# Fitting a nanobody to a charged patch on a carrier domain-containing protein

The site on this carrier domain-containing protein posed a problem of mixed charge. Lysines and arginines crowded the end of a helix and the adjoining loop, with acidic residues and a few hydrophobic side chains nearby. A binder covering such a surface had to compensate for the water it displaced from those charged groups.

The target sequence, possibly one domain of the protein: MTPAEIRDEILDILEDISPDDDLENLDDAKPFREQLELDSMDFLDIVMELRKRHRVQIPEEDYGNLASMSSTVSYLEPKMKDIVKS

The starting binder, a 124-residue nanobody (VHH): EVQLVESGGGVVQPGGSLRLSCAASGFTFSNYYMYWYRQAAGIERELIASITTRGTAFYVDSVKGRFTISRDNSENTMYLQMNSLRAEDTGLYYCAAVDRHAKPGGDIDDDLYWGQGTLVTVSS

Predicted structure:
């Protein structure tokens, strides 16, 4: 998956988790927690969706990389490079 | 209980086609992420295709454009259409599934339910 496709995947997951948040005006460089109403359980749900959708495992020591859209996409790109979206 | 039963495997010449089925029972099928794995002799099982609960499909590079994963929630069945088969596609094909509501721990594949597999042999 390309960085743009990964970004769209994360937006899809966020819509399921926080349907009332405005994702159209998301600043990719800002922490999610400064822009969205997400708690610790919501971040775990993102990790679990990536595991369930794509069989991607994210160790707890790496959760800090999921703080913003930009850092999340950069972290995931090497893990998802060989996945091809239909 | 969740049961997954694969069918449709067989012997085919290179360039041929097969359609695999995975019949699911014991749970609400529309809540499952579904997968096809294959295992060649002497190699670990490898993921080759996945399909989300909403029908979005993903593939590994080696099968993209030749294989098509699909699901029919009214029949509780997932399919793999395999075209342009090659000798390297020979192996045991497994379906796998996980409930979208599951909160798994442990190793990456410990959350999956598995079928028993169906054999595909591509031989000239």
């Amino acid at each position: 998956m390309t960085p743009a496709e990964i970004r769209d995947e994360i937006l899809d997951i966020l819509e399921d988790i926080s349907p009332d948040d405005d994702l159209e005006n998301l600043d990719d460089a800002k922490p999610f927690r400064e822009q969205l109403e997400l708690d610790s359980m919501d971040f775990l749900d993102i990790v679990m969706e990536l595991r369930k959708r794509h069989r991607v495992q994210i160790p707890e020591e790496d959760y800090g990389n999921l703080a913003s859209m930009s850092s999340t996409v950069s972290y995931l790109e090497p893990k998802m490079k060989d996945i091809v979206k239909s | 209980e969740v049961q997954l039963v694969e069918s449709g495997g067989g012997v085919v010449q290179p360039g041929g086609s097969l359609r695999l089925s995975c019949a699911a029972s014991g749970f609400t099928f529309s809540n499952y992420y579904m997968y096809w794995y294959r295992q060649a002799a002497g190699i670990e099982r490898e993921l080759i295709a996945s399909i989300t609960t909403r029908g979005t499909a993903f593939y590994v590079d080696s099968v993209k454009g030749r294989f098509t994963i699909s699901r029919d929630n009214s029949e509780n069945t997932m399919y793999l259409q395999m075209n342009s088969l090659r000798a390297e596609d020979t192996g045991l094909y497994y379906c796998a599934a996980v409930d979208r509501h599951a909160k798994p721990g442990g190793d990456i594949d410990d959350d999956l339910y598995w079928g028993q597999g169906t054999l595909v042999t591509v031989s000239s």

Every structure, gain, loss and unchanged result described here was estimated by computation, and none was measured. Residues are numbered sequentially along each chain, without an antibody numbering scheme. At each step, a script made replacements in the working design, the best binder up to that point.

## 1. G106S and D109Y

Together, the CDR3 replacements G106S and D109Y were predicted to diminish binding sharply. The backbone of G106 had hydrogen-bonded to target R51 and Q57, and D109 had formed a salt bridge with target R55. The variant could not be placed reliably on the target. Losing either glycine's flexibility or the negative charge may have mattered, and the starting nanobody remained the working design.

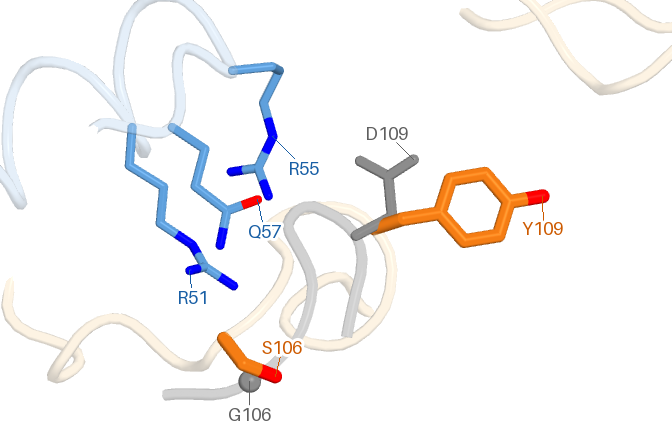
G106S and D109Y overlaid on the earlier pose, with old side chains in gray, new ones in orange and target R51, R55 and Q57 in blue. Each close-up shows one of several predicted models, with close polar atoms joined by dashes; some don't hold up in repeat predictions, and the text doesn't count them.

## 2. G106L and I108D

G106L with I108D, both in CDR3, gave a better predicted binder. L106 kept the backbone hydrogen bond to target R51, lost the one to Q57, and laid its side chain against target L44 and M48. D108 also kept a backbone bond to target R51, but gave up isoleucine's bond to R55 and its packing against R55, V56 and Q57. Elsewhere, binder D107 lost its bond to target R51, and binder D109 its salt bridge to target R55.

Covering a hydrophobic patch and bringing an acid toward a basic region could both have helped, though their effects were not separated. Both replacements entered the working design.

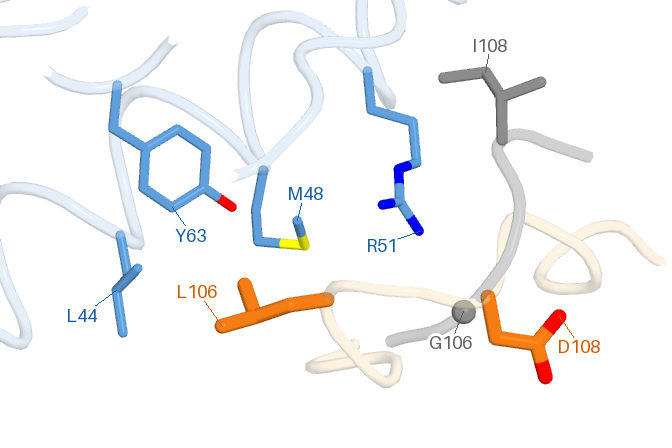
G106L and I108D near target L44, M48, R51 and Y63, with the old binder overlaid on the new pose.

## 3. Y33D

Y33D, in CDR1, was predicted to impair binding severely. The tyrosine had hydrogen-bonded to target E49 and rested against E49, K52 and R53. No dependable arrangement emerged for the variant. Aspartate probably failed because it offered no ring for those long side chains to lie against and put negative charge near target E49. Y33 stayed.

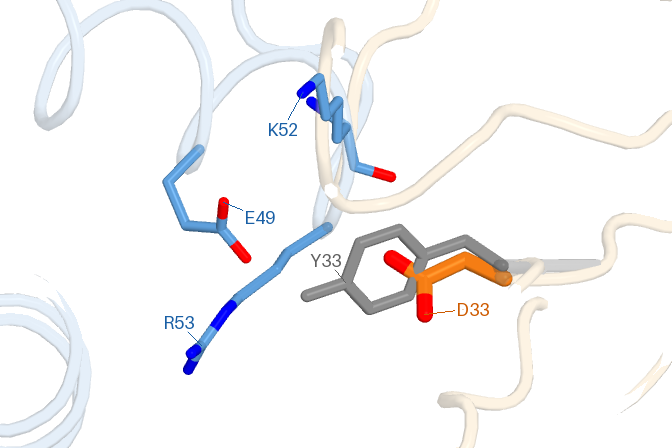
Y33D overlaid on the earlier pose beside target E49, K52 and R53.

## 4. L106S

With L106S in CDR3, the nanobody became a poorer predicted binder. Leucine had touched target L44 and M48 and bonded through its backbone to R51, whereas serine held no persistent contact. This single replacement suggested that leucine suited the position better than a small polar residue, and L106 was retained.

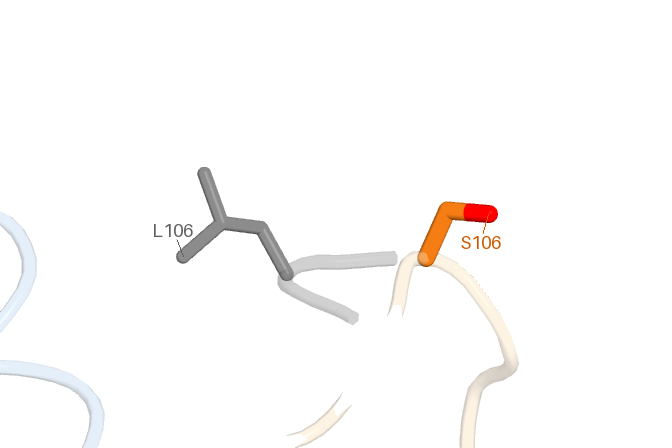
L106S with the old binder overlaid on the new pose and no target residue close enough to draw.

## 5. Y35E and R100E

Combining Y35E in CDR1 with R100E in CDR3 was predicted to diminish binding greatly. Y35 had hydrogen-bonded to the backbone of target K52 and to R55, against which it also lay. The backbone of binder R100 had bonded to target K52. Modelling gave no trustworthy complex, so the loss of the ring could not be distinguished from the charge reversal. Neither replacement was kept.

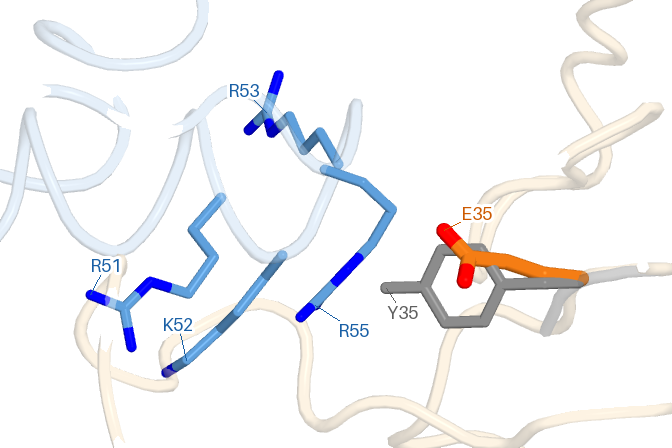
Y35E overlaid on the earlier pose among target R51, K52, R53 and R55.

## 6. V98A and R100V

The CDR3 pair V98A and R100V made a poorer predicted binder. V98 had pressed against target K52, while the shorter alanine only grazed target R55. V100 preserved the backbone bond to target K52. Binder Y35, S50 and P104 picked up contacts, but L106 lost its packing against target L44 and M48. Reduced nonpolar contact was a plausible cause, and the pair was dropped.

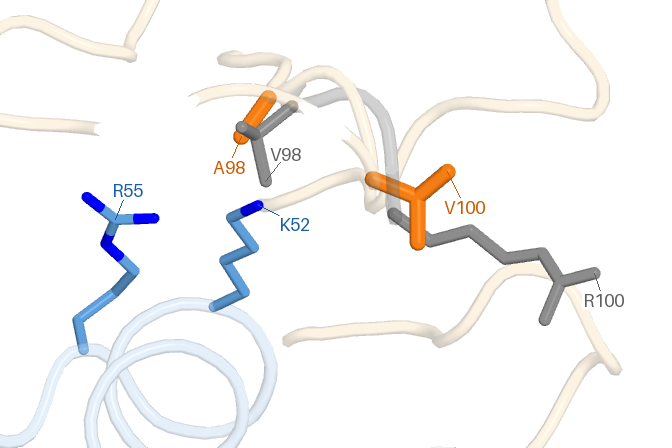
V98A and R100V with target K52 and R55.

## 7. Y33N and R100V

Y33N in CDR1, together with R100V in CDR3, was predicted to impair binding greatly. Asparagine made a hydrogen bond to the backbone of target K52 in place of tyrosine's bond to E49 and its broad packing. V100 again kept its backbone bond. Read alongside step 3, this pointed to the missing tyrosine as the likelier cause, since even an uncharged substitute fared badly. The working design was unchanged.

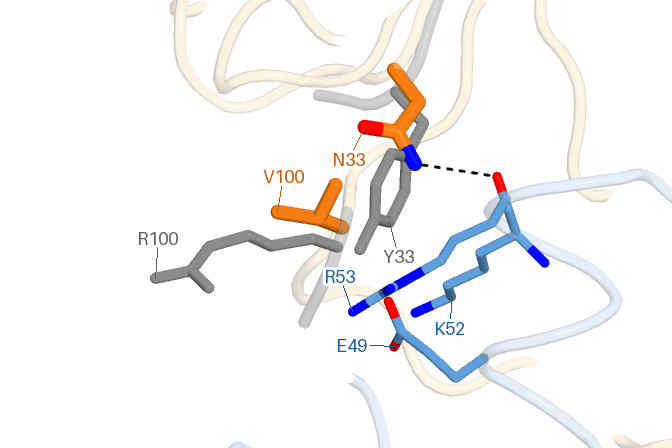
Y33N and R100V with target E49, K52 and R53.

## 8. A102D and D108G

Introducing A102D and D108G into CDR3 was predicted to diminish binding. D102 retained alanine's backbone bond to target K52, and binder D99 gained one to the same lysine. G108, however, lost the backbone bond to target R51 and only brushed R51 and Q57. A looser loop or a poorly placed charge might have been responsible. Both replacements were discarded.

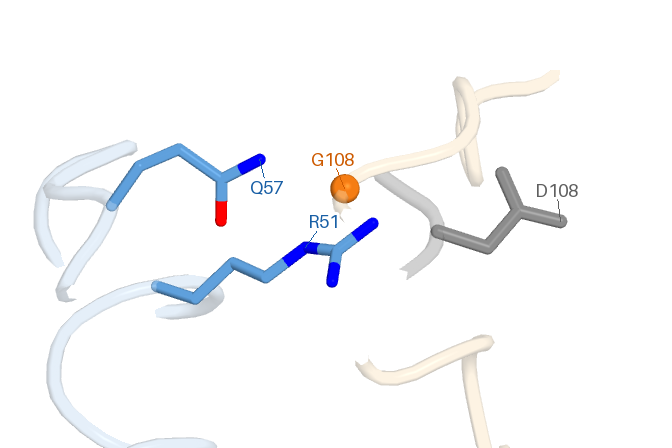
D108G beside target R51 and Q57.

## 9. T56Q and D107N

T56Q in CDR2 and D107N in CDR3 were jointly predicted to boost binding. Glutamine maintained threonine's contact with target K85 and added a hydrogen bond to the backbone of target S86, perhaps through its longer reach. Binder position 107 had no lasting contact before or after, although removing its charge could have acted indirectly. Neither could take sole credit, and both were carried forward.

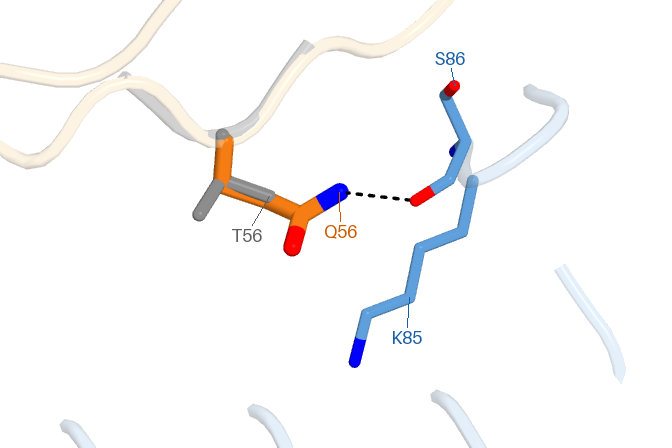
T56Q beside target K85 and S86.

## 10. Y33S and Y35D

The CDR1 replacements Y33S and Y35D produced a far poorer predicted binder. Between them, the tyrosines had covered target E49, K52, R53 and R55 and hydrogen-bonded to E49 and the K52 backbone. Without them, the nanobody found no convincing position on the target, consistent with a need for large aromatic side chains here. Both tyrosines were kept.

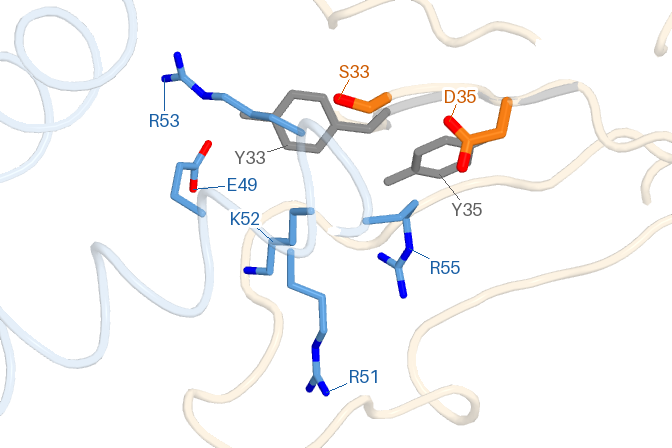
Y33S and Y35D overlaid on the earlier pose with target E49, R51, K52, R53 and R55.

## 11. A102P and D108E

A102P and D108E, in CDR3, were predicted to impair binding heavily. Both old residues had bonded through their backbones, A102 to target K52 and D108 to target R51. The variant's placement was too uncertain to assign contacts. Proline lacks an amide hydrogen and restricts backbone shape, so it may have disrupted the loop, though the longer glutamate could also have contributed. The pair was set aside.

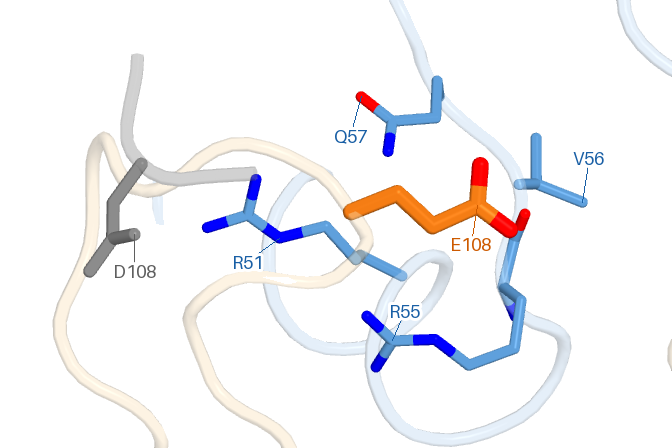
D108E overlaid on the earlier pose near target R51, R55, V56 and Q57.

## 12. R100V and D108P

R100V with D108P, both in CDR3, left predicted binding about the same. In the working design, R100 had a salt bridge to target D16 but also sat near the like charge of target R53. Valine removed both interactions and kept the backbone bond to target K52.

P108 lost the backbone bond to target R51, and binder L106 left target L44 and M48. Meanwhile, binder P104, N107 and D110 all gained contacts with target R51. The gains and losses may have cancelled, and the working design stayed as it was.

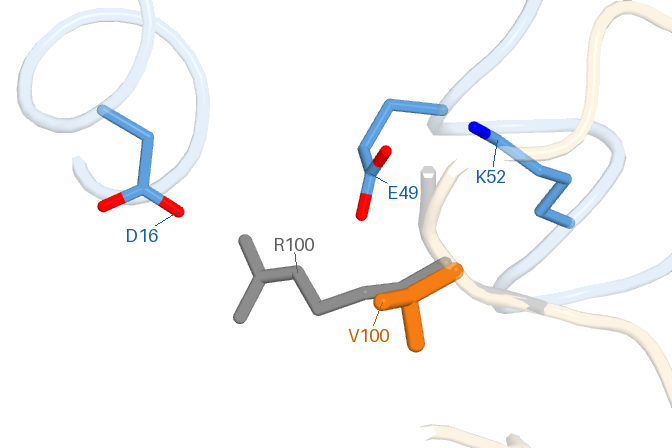
R100V with target D16, E49 and K52.

## 13. R100D and L106I

The variant carrying R100D and L106I in CDR3 was a much poorer predicted binder. D100 kept the backbone bond to target K52, but lost the salt bridge to D16 and sat near the acidic E49. I106 lay against target E60 and Y63 instead of L44 and M48, with backbone bonds to R51 and Q57. Binder Y33, Q56 and V98 lost packing, while Y35 and S50 gained contacts.

Because valine at 100 had been tolerated in step 12, charge repulsion or the shifted loop seemed likelier causes than the loss of arginine itself. Neither replacement was adopted.

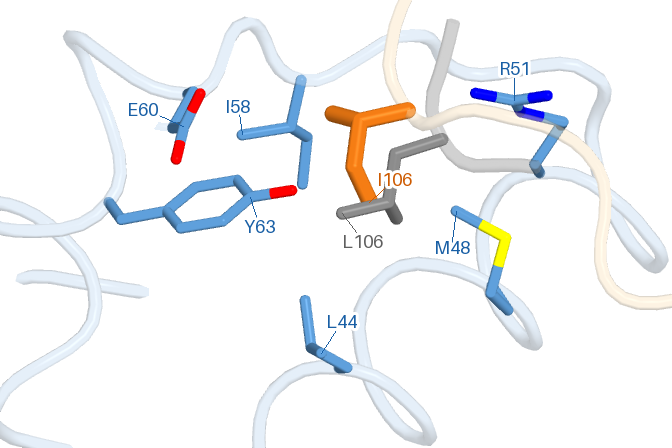
L106I among target L44, M48, R51, I58, E60 and Y63.

## 14. V98I

V98I, in CDR3, was predicted to improve binding. Like valine, isoleucine rested against target K52, and its extra carbon may have filled the space beside the lysine more fully. That reading also fitted the poorer result with alanine in step 6. Farther along the loop, binder K103 took over from P104 against target M48, and binder L106 lost contact with target L44. I98 joined the working design.

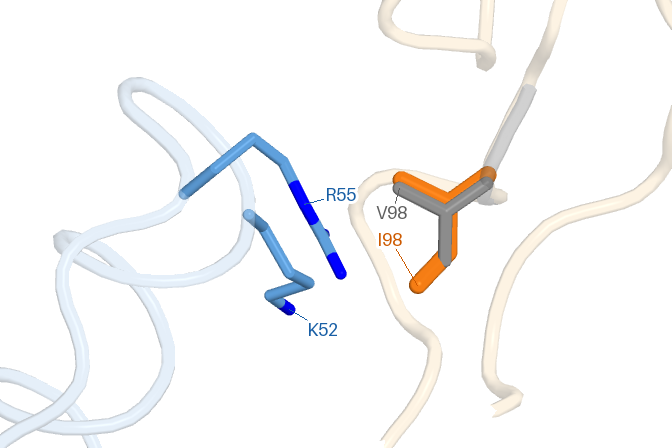
V98I beside target K52 and R55.

## 15. H101E and A102Y

The adjacent CDR3 replacements H101E and A102Y were predicted to diminish binding steeply. Position 101 still only skimmed target K52, and position 102 kept its backbone bond to it. Elsewhere, binder Y33 lost a hydrogen bond to target R53, binder G105 lost one to target R51, and binder P104 replaced K103 against target M48. These modest shifts did not explain so large a drop. The pair was rejected.

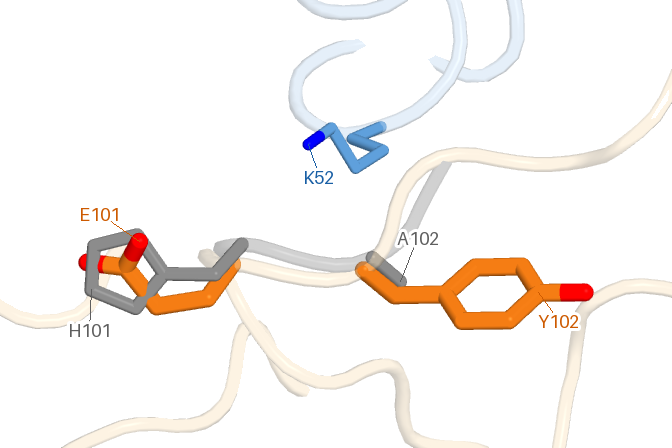
H101E and A102Y beside target K52.

## 16. D109E and L112K

D109E and L112K, late in CDR3, yielded a far poorer predicted binder. D109 had made only glancing contact with target R51 and Q57, while L112 had lain against target R55. No reliable complex was obtained. A lysine beside that arginine could have exchanged packing for repulsion, although its effect was not isolated. The working design took neither replacement.

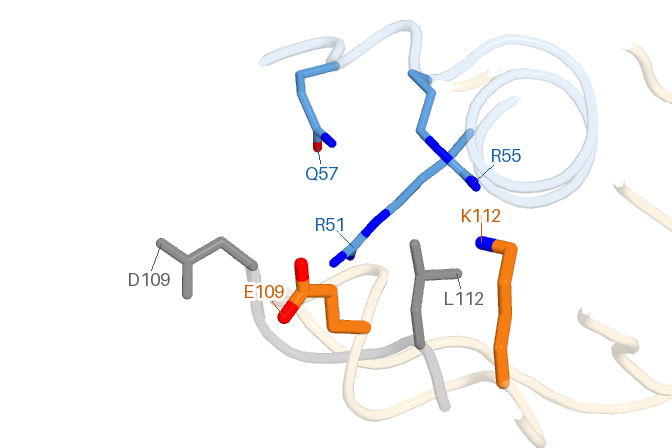
D109E and L112K overlaid on the earlier pose near target R51, R55 and Q57.

## The resulting design

The best design overall came from step 14 and carried T56Q, V98I, G106L, D107N and I108D. It was a far better predicted binder than the starting nanobody, and its interface was modelled with confidence.

Its sequence: EVQLVESGGGVVQPGGSLRLSCAASGFTFSNYYMYWYRQAAGIERELIASITTRGQAFYVDSVKGRFTISRDNSENTMYLQMNSLRAEDTGLYYCAAIDRHAKPGLNDDDDLYWGQGTLVTVSS

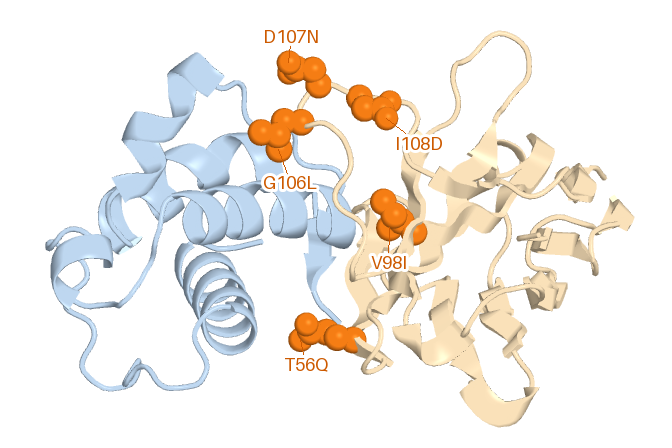
The whole final complex, with the target in pale blue, the binder in pale orange and the side chains that differ from the start as orange spheres.

## What the predictions favored

The predictions favored aromatic and aliphatic side chains laid along the target's long basic residues. Binder Y33 and Y35 combined packing with hydrogen bonds across target E49, K52, R53 and R55, with the clearest evidence for Y33. Isoleucine was preferred to valine at binder position 98, against target K52, while binder L47 and L112 lay against target R55.

CDR3 also held on through its backbone, with positions 100 and 102 bonding to target K52 and positions 105, 106 and 108 to target R51. Binder K103 formed a salt bridge with target D45, and binder D111 with target R51 and R55. Leucine was favored over serine at 106, although its hydrophobic contacts did not persist in the final model. In CDR2, Q56, F58 and the backbones of A57 and Y59 held the target's C-terminal stretch, and R54 paired with target D12. Of these CDR2 positions, only 56 was varied.

The predictions disfavored small polar or acidic residues in place of the CDR1 tyrosines. On the weaker evidence of paired replacements, they also disfavored alanine at binder position 98, acids at 100, replacing A102, and lysine at 112. Although the site was rich in positive charge, adding acids was no dependable route to better predicted binding, and the favored designs kept the tyrosines, the nonpolar packing and CDR3's backbone hold on target R51 and K52.